Q: Our target is ribosome-binding factor A, a bacterial protein that helps the small ribosomal subunit mature. The binder is an antibody Fv, with a heavy and a light chain.
Target: MTEHDLPKVKDVIEQTLRERCGDVFELIAVRPDFDQYGDEILVIKAIFNEDRLGAQRTSGLIRHLRPKLAEVGTEAFPIISFIAKSELRDRDLEAFRSY
Starting design, heavy and light chains: VH: EVQLVQSGPELKKPGASVKVSCKASGYTFTKYSINWVRQAPGQGLEWMGWINTITGGPTYADDFKGRFVFSLDTSVSTAYLQISSLKAEDTAVYYCERGLKGENWGQGTLVTVSS VL: DIQVTQSPSSLSASVGDRVTITCITSTDIDGELNWYQQKPGKVPKLLISGASDLAPGVPSRFSGSGSGTDFTLTISSLQPEDVATYYCLQNYEPPYTFGQGTKVEIK

Co-folded model of the target and the binder:
Amino acid sequence: MTEHDLPKVKDVIEQTLRERCGDVFELIAVRPDFDQYGDEILVIKAIFNEDRLGAQRTSGLIRHLRPKLAEVGTEAFPIISFIAKSELRDRDLEAFRSY
Amino acid sequence: EVQLVQSGPELKKPGASVKVSCKASGYTFTKYSINWVRQAPGQGLEWMGWINTITGGPTYADDFKGRFVFSLDTSVSTAYLQISSLKAEDTAVYYCERGLKGENWGQGTLVTVSS
Amino acid sequence: DIQVTQSPSSLSASVGDRVTITCITSTDIDGELNWYQQKPGKVPKLLISGASDLAPGVPSRFSGSGSGTDFTLTISSLQPEDVATYYCLQNYEPPYTFGQGTKVEIK
């Protein structure tokens, strides 16, 4: 995946997260990376403003996201971490803004 | 203040075409997909499909593959539903909706097809 | 395609009654089922997403439950303003499918 593709990839990730979980995210940070086998992945940190996201709100996200990623030209596997903003220090949040 | 405002009612003859618009405001248009839902008079809701506002890629339910076309004009934050070769059975209210989990529906557009 | 069978097609109940509406899907949908309310002459309104998540501003007398293929919408104490048609929707995989609807009336 090229750096030219990353903005559209990030937009698709954000769209899917908002549609499935609601408009609850302070920050969605996306970084391309590789797993231990050399396969391309997307490291995604989704920082949310509520105390908790229930399992029902995050169910099936990968299944819905992968076809949309394919539409924008990537087969990279998304690895998503959901992090409550209240559990982060300001410096941690700023580190995610620089992804 | 998210709004989806649809074009007004249409009265058409069989065989004609119609294009329903759905103009979004109060948010960045590409943040959500647009779904289309049909409701024939006195009947239930039918999901027709959706269009991805980032890619312009439509997805149609099987009954709506063919004469039904979804499109976008992102410069004016508007989604369109075009129906060609209209039949009497196309008489219905057509809704646009922002993301299936969203609370934002257009007001509906009545399309009446009558000889 | 995933079939969704909603029951009953209509019901009549008294104010204060507990009302239940069920949706059964042809395959396990991982809890990806929404409930909508449509009052006469109005646009549909989301009540519940993800089988059990109450939408903002929806009264707490509404609740959703279920998993696998069997899902229930419950109104714990029916109110006059709840007269409407209720629909479930599976949004597990396209094409998404609505149930046929349940018309709720006050007797």
Residues are numbered sequentially along each chain as shown, not by an antibody scheme. How does this design sit on the target?

A: Everything here is computed: models generate the structures, and the effects on binding are predicted by scoring those interfaces, not measured. In the model, the heavy chain covers target helix residues around K8 to E19 and reaches K68 and E71. I54 of CDR-H2 packs against K8, D11, V12 and Q15, T53 hydrogen-bonds to Q15, and S33 of CDR-H1 hydrogen-bonds to E19. The light chain faces a basic patch: D30 and E32 form salt bridges with R63, E32 also pairs with R20, and Y92 packs on R63. One awkward spot is heavy K101, which lies close to the target's R57, positive beside positive. This starting design is the first reference.

Q: Take that CDR-H3 lysine. Describe the change in predicted affinity resulting from heavy K101->Q.

A: Predicted affinity rises, so Q101 joins the reference. The lysine sits near the target's R57 with like charge; the glutamine only grazes E19 and R20. Relief from repulsion is the likely reason, since the new contacts are slight and light D30 even loses a side-chain hydrogen bond to S59.

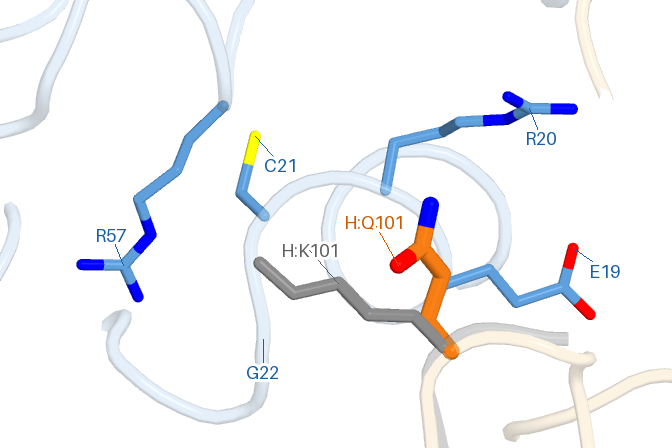
Heavy K101->Q near target E19, R20, C21, G22 and R57, with the old side chain gray, the new one orange and the target blue. Throughout, dashed lines are the polar contacts of just the one model drawn; some don't hold up in repeat predictions, and the text doesn't count them.

Q: Were the binder to carry light Y92->V, in CDR-L3, how would it fare against the target relative to the reference?

A: Likely far worse, by prediction, and the reference stays as it is. Y92 packs on the target's R63 while its backbone hydrogen-bonds to the same residue. Valine still touches R63, and its backbone bonds to H64 instead. What goes is the large aromatic ring, and that loss of surface over the arginine probably matters most.

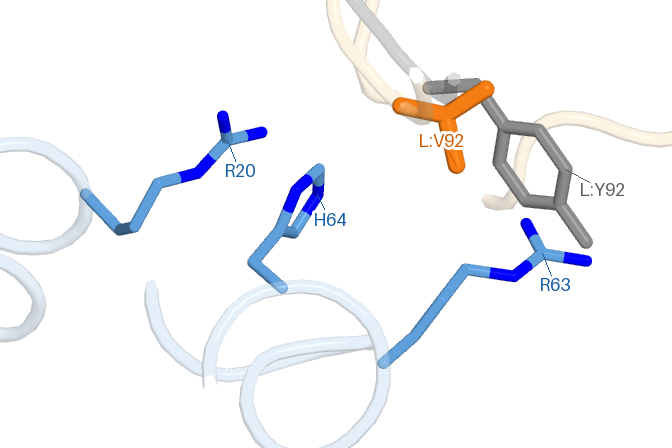
Light Y92->V beside target R20, R63 and H64.

Q: Should I prioritize heavy Y32->W, in CDR-H1, when choosing which binders to make?

A: No particular reason to; predicted binding is about unchanged, and Y32 stays. The tyrosine packs on the target's R18 and E19. Tryptophan keeps both contacts and adds D23, while neighboring K31 gains a backbone hydrogen bond to R18. One aromatic seems to do the job of the other here.

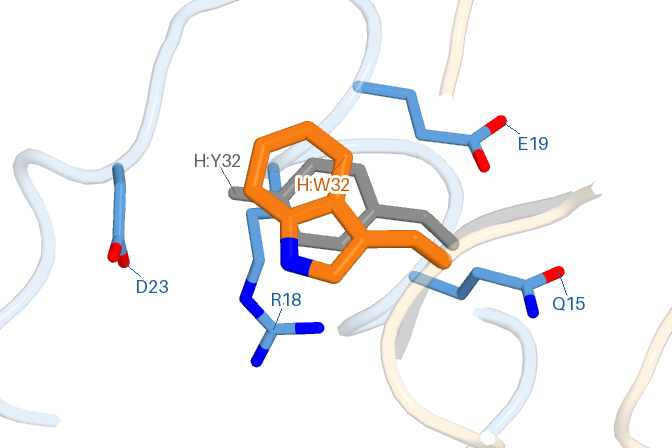
Heavy Y32->W with target Q15, R18, E19 and D23.

Q: Is the double mutant heavy G57->R in CDR-H2 plus heavy G99->M in CDR-H3 harmful or helpful to the complex?

A: Helpful, according to the predictions, and both swaps enter the reference. G57 has no lasting target contact; R57 packs on the target's E71 and forms a salt bridge with it. G99 merely brushes E19, whereas M99 packs on it. Heavy T55 gives up its hydrogen bond to E71 in the process. The new opposite-charge pair is a reasonable explanation, but the swaps come together, so neither can claim the gain.

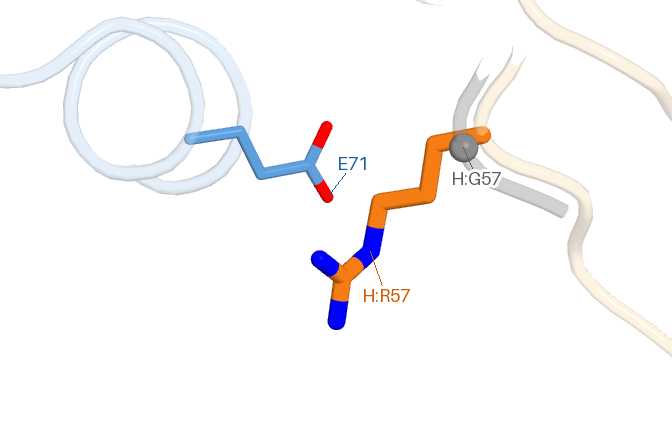
Heavy G57->R facing target E71.

Q: Back to CDR-L3. Describe the change in predicted affinity resulting from light Y92->I with light Y96->V.

A: Predicted affinity falls sharply, and neither swap is kept. I92 still packs on the target's R63, with its backbone bonding to H64, and V96 makes only light contact with H64. Light E93 gains a salt bridge with R63, but D30 and E32 both lose theirs to that arginine, and E32 drops its hydrogen bond to H64. Losing two aromatics probably unsettles this patch, though the pair can't be separated.

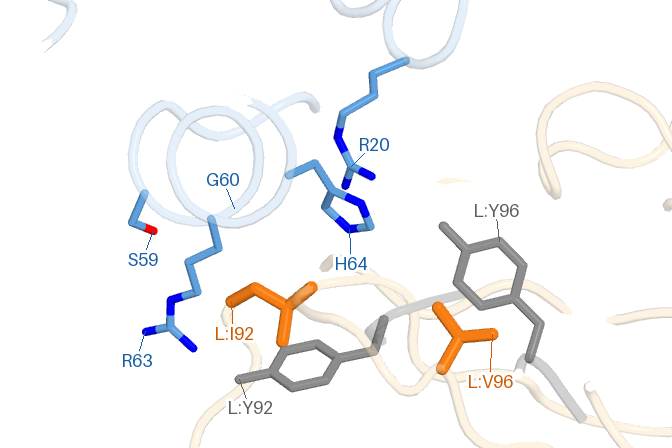
Light Y92->I and Y96->V around target R20, S59, G60, R63 and H64.

Q: Were the binder to carry heavy T55->H and heavy Q101->H, how would it fare relative to the reference?

A: Likely worse, on the predictions, so T55 and Q101 remain. H55 gains packing and a hydrogen bond at the target's E71, where T55 has only a light touch. H101 keeps the backbone hydrogen bond with E19 but packs on R57 rather than on E19. Meanwhile heavy R57 loses its salt bridge with E71, perhaps because H55 now competes for that residue. Which swap costs more is unknown.

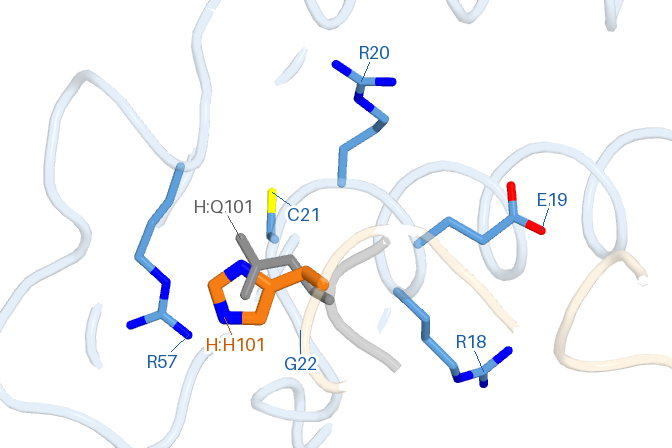
Heavy Q101->H near target R18, E19, R20, C21, G22 and R57.

Q: Should I prioritize heavy Y32->I?

A: No, deprioritize it; binding is predicted to fall, and Y32 stays. Isoleucine packs on the same two target residues as tyrosine, R18 and E19, so the contact list alone doesn't explain the drop. The likely difference is the missing aromatic ring, which the tryptophan mutant retains.

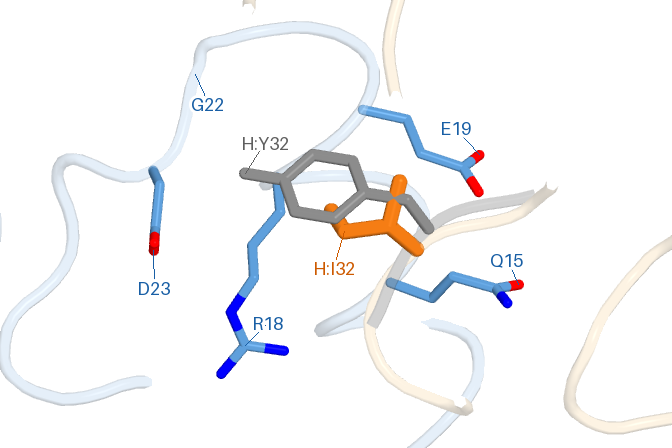
Heavy Y32->I with target Q15, R18, E19, G22 and D23.

Q: Is heavy S33->L, also in CDR-H1, harmful or helpful?

A: Harmful, by prediction, so S33 is retained. The serine holds the target's E19 with two hydrogen bonds, one from its backbone and one from its side chain. Leucine loses both and packs on Q15 instead. Y32 picks up a hydrogen bond to D23, but that doesn't appear to compensate. A greasy side chain can't satisfy a charged glutamate, which is the probable cost.

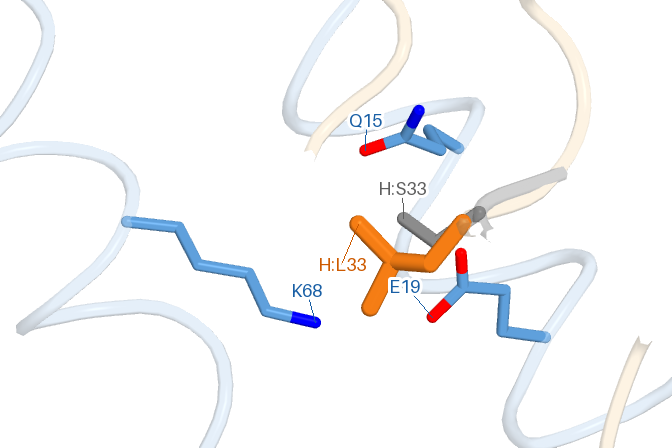
Heavy S33->L beside target Q15, E19 and K68.

Q: Describe the change in predicted affinity resulting from heavy R57->W together with light N91->W.

A: Predicted affinity falls, and the reference is unchanged. W57 still packs on the target's E71 but cannot form the salt bridge that R57 makes. In CDR-L3, N91 hydrogen-bonds to R20 through both backbone and side chain; W91 keeps the backbone bond and packs on R20. Each swap trades a polar interaction for bulk, a plausible reason for the fall, but their shares can't be told apart.

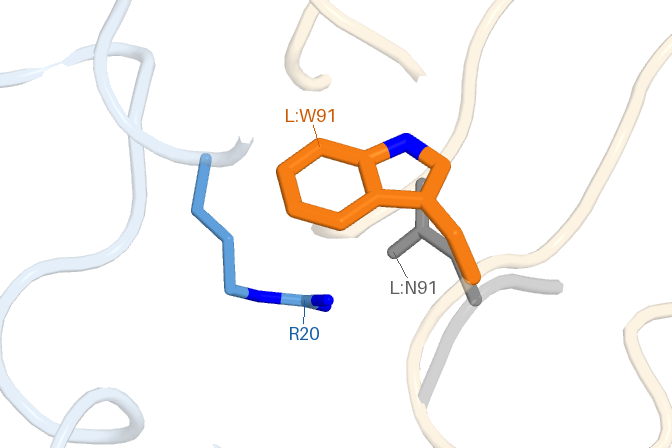
Light N91->W against target R20.

Q: Were the binder to carry heavy T53->L, in CDR-H2, how would it fare?

A: Likely far worse than the reference, the predictions say, so T53 stays. The threonine hydrogen-bonds to the target's Q15; leucine has nothing to offer that polar side chain and scarcely contacts it. The damage spreads: T30 loses its backbone hydrogen bond to Q15, Y32 its packing on E19, and I54 its packing on K8. The lost polarity at position 53 may be what loosens this side of the interface.

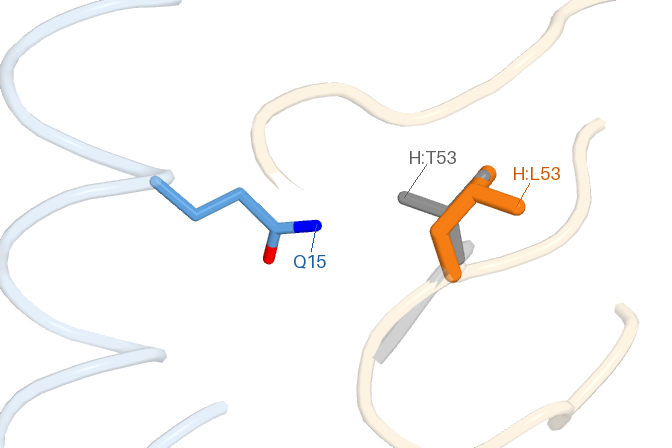
Heavy T53->L and target Q15.

Q: Should I prioritize light Y92->P?

A: No, deprioritize it; predicted binding drops by a wide margin, and Y92 stays. Proline's backbone still hydrogen-bonds to the target's R63, and to H64 as well, yet the packing on R63 disappears. That again suggests the aromatic side chain matters here, and that backbone bonds alone don't replace it.

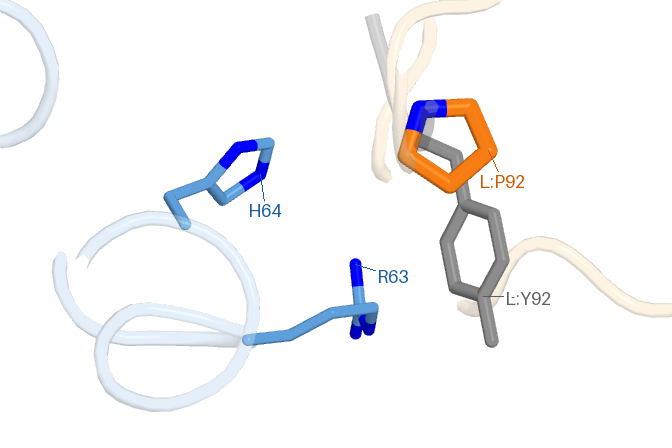
Light Y92->P next to target R63 and H64.

Q: Is the light-chain pair E32->V in CDR-L1 and G50->L in CDR-L2 harmful or helpful?

A: Harmful, and strongly so in the predictions; neither is adopted. E32 bridges the target's R20 and R63 and hydrogen-bonds to H64. V32 just skims R20 and S59. L50 does gain packing on Q56 and R57, but D30 also loses its salt bridge with R63. Removing a negative charge from a basic patch is the likeliest cause, although G50->L could contribute.

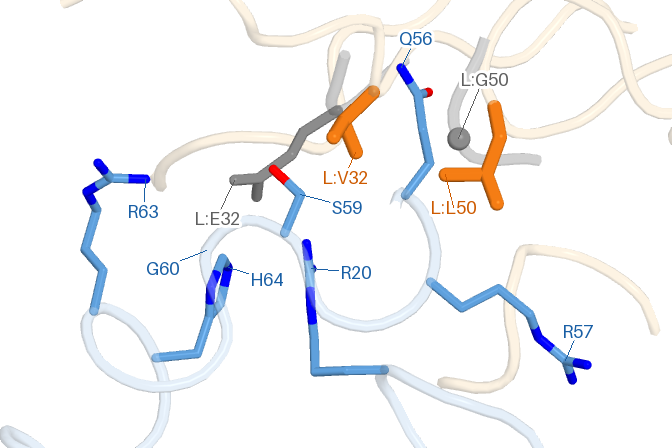
Light E32->V and G50->L around target R20, Q56, R57, S59, G60, R63 and H64.

Q: Describe the change in predicted affinity resulting from heavy Q101->Y with light G31->A.

A: Predicted affinity holds about steady, so the reference stands. Y101 keeps the backbone hydrogen bond with the target's E19 and the packing on E19, R20, C21 and G22, then adds R57. Position 31 of CDR-L1 has no lasting target contact with either residue. With the main contacts preserved, little change is unsurprising, though opposing effects could be hidden in the pair.

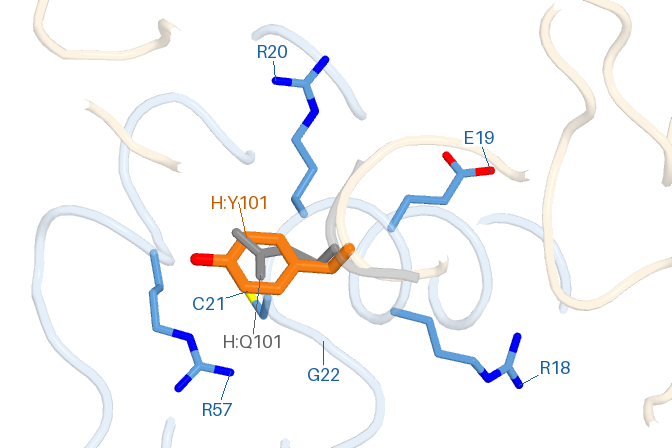
Heavy Q101->Y near target R18, E19, R20, C21, G22 and R57.

Q: Were the binder to carry heavy I54->L and light D53->T, both in second CDR loops, how would it fare?

A: Likely far worse than the reference, as predicted, and both original residues stay. L54 keeps packing on the target's D11 and V12 but loses K8 and Q15. T53 on the light chain loses D53's packing on Q56 and R57. Heavy T53 also drops its hydrogen bond to Q15, while Q101 gains one to the backbone of R20. The shrunken contact area probably hurts, but neither swap can be singled out.

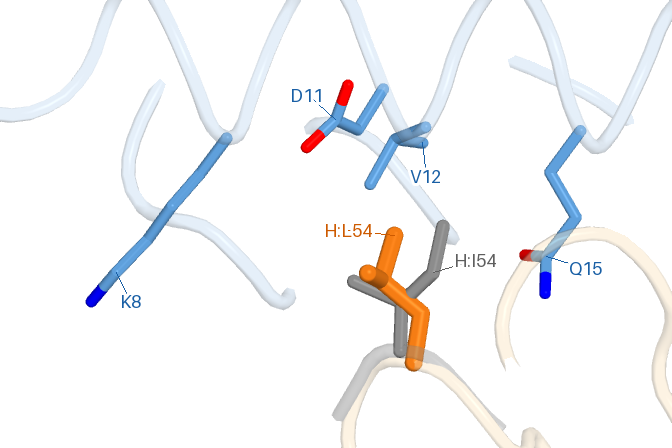
Heavy I54->L over target K8, D11, V12 and Q15.

Q: Should I prioritize heavy L100->D, in CDR-H3?

A: Yes, prioritize it; predicted binding rises, and D100 joins the reference. The contacts don't readily explain why. L100 packs on the target's R20, whereas D100 makes only a faint contact with E19, another acid. Elsewhere K31 moves out of its like-charge contact with R18 and gains a backbone hydrogen bond to it, which may help.

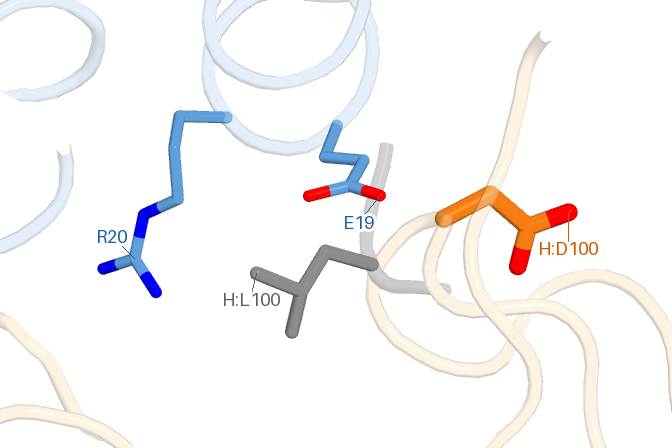
Heavy L100->D with target E19 and R20.

Q: Is light G31->S harmful or helpful?

A: Neither; it is predicted to be roughly neutral, and G31 stays. The glycine has no steady target contact, and the serine only brushes Q56. So small a change in contact fits so small an effect.

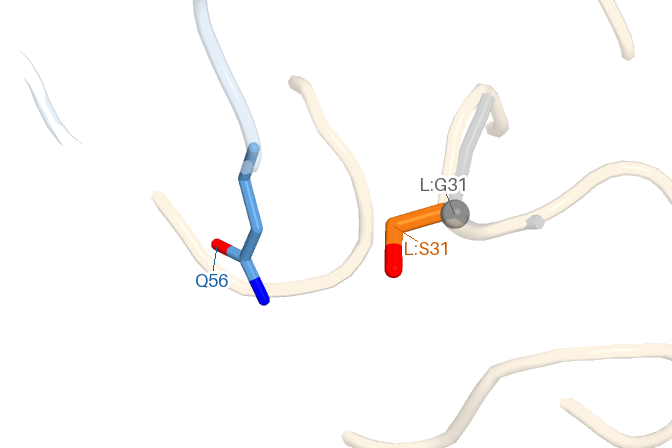
Light G31->S near target Q56.

Q: Describe the change in predicted affinity resulting from heavy S33->R plus light S52->L.

A: Predicted affinity falls steeply, and the reference holds. R33 forms a salt bridge with the target's E19 and keeps the backbone hydrogen bond, but loses the serine's side-chain bond and comes near K68 with like charge. L52 packs on Q56 without S52's hydrogen bond. Heavy R57 also loses its salt bridge with E71, and light N91 its backbone bond to R20. Crowding by the much larger arginine is a fair suspicion, but the swaps aren't separated.

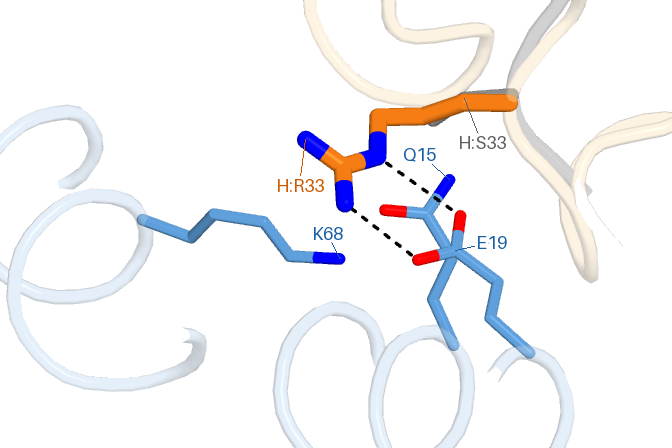
Heavy S33->R beside target Q15, E19 and K68.

Q: Which design is the overall best, then?

A: The reference carrying heavy K101->Q, G57->R, G99->M and L100->D, with the light chain untouched. It is predicted to bind far better than the starting design; whether it really binds is unknown.
Best design, heavy and light chains: VH: EVQLVQSGPELKKPGASVKVSCKASGYTFTKYSINWVRQAPGQGLEWMGWINTITGRPTYADDFKGRFVFSLDTSVSTAYLQISSLKAEDTAVYYCERMDQGENWGQGTLVTVSS VL: DIQVTQSPSSLSASVGDRVTITCITSTDIDGELNWYQQKPGKVPKLLISGASDLAPGVPSRFSGSGSGTDFTLTISSLQPEDVATYYCLQNYEPPYTFGQGTKVEIK

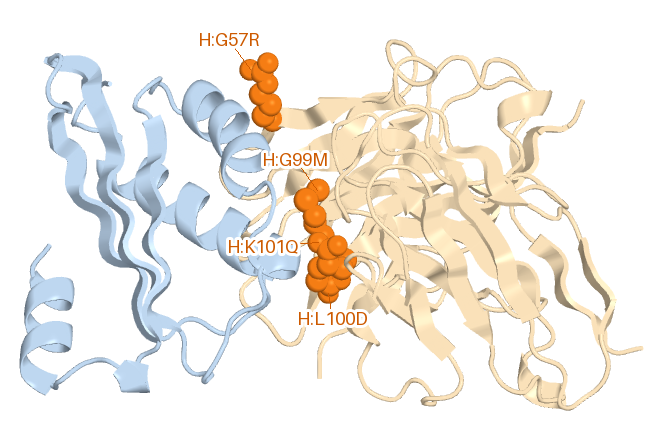
The whole complex, target pale blue and binder pale orange, with the side chains that differ from the start as orange spheres.

Q: What does this target want from a binder?

A: The predictions favor matching each patch's chemistry. On the heavy chain, keep an aromatic at 32 over R18 and E19, a small polar serine at 33 for E19, and threonine at 53 for Q15. Leucine fails at both 33 and 53. Isoleucine at 54 suits the K8 to Q15 surface, though leucine there is tested only alongside another swap. Arginine at 57 pairs well with E71, and M99 arrives with it, so their credit is shared. At 101, avoid positive charge near the target's R57; glutamine works, and tyrosine looks tolerable. Aspartate at 100 helps for reasons the contacts leave open.

On the light chain, Y92 is the clearest anchor: valine and proline each cost a great deal over R63. Keep E32 facing R20, R63 and H64, since basic residues favor an acid, although its loss is tested only in a pair. Polar N91 and S52 seem worth keeping, with the same caution. Position 31 matters little. Above all, avoid putting greasy side chains where a polar or charged one already has a partner.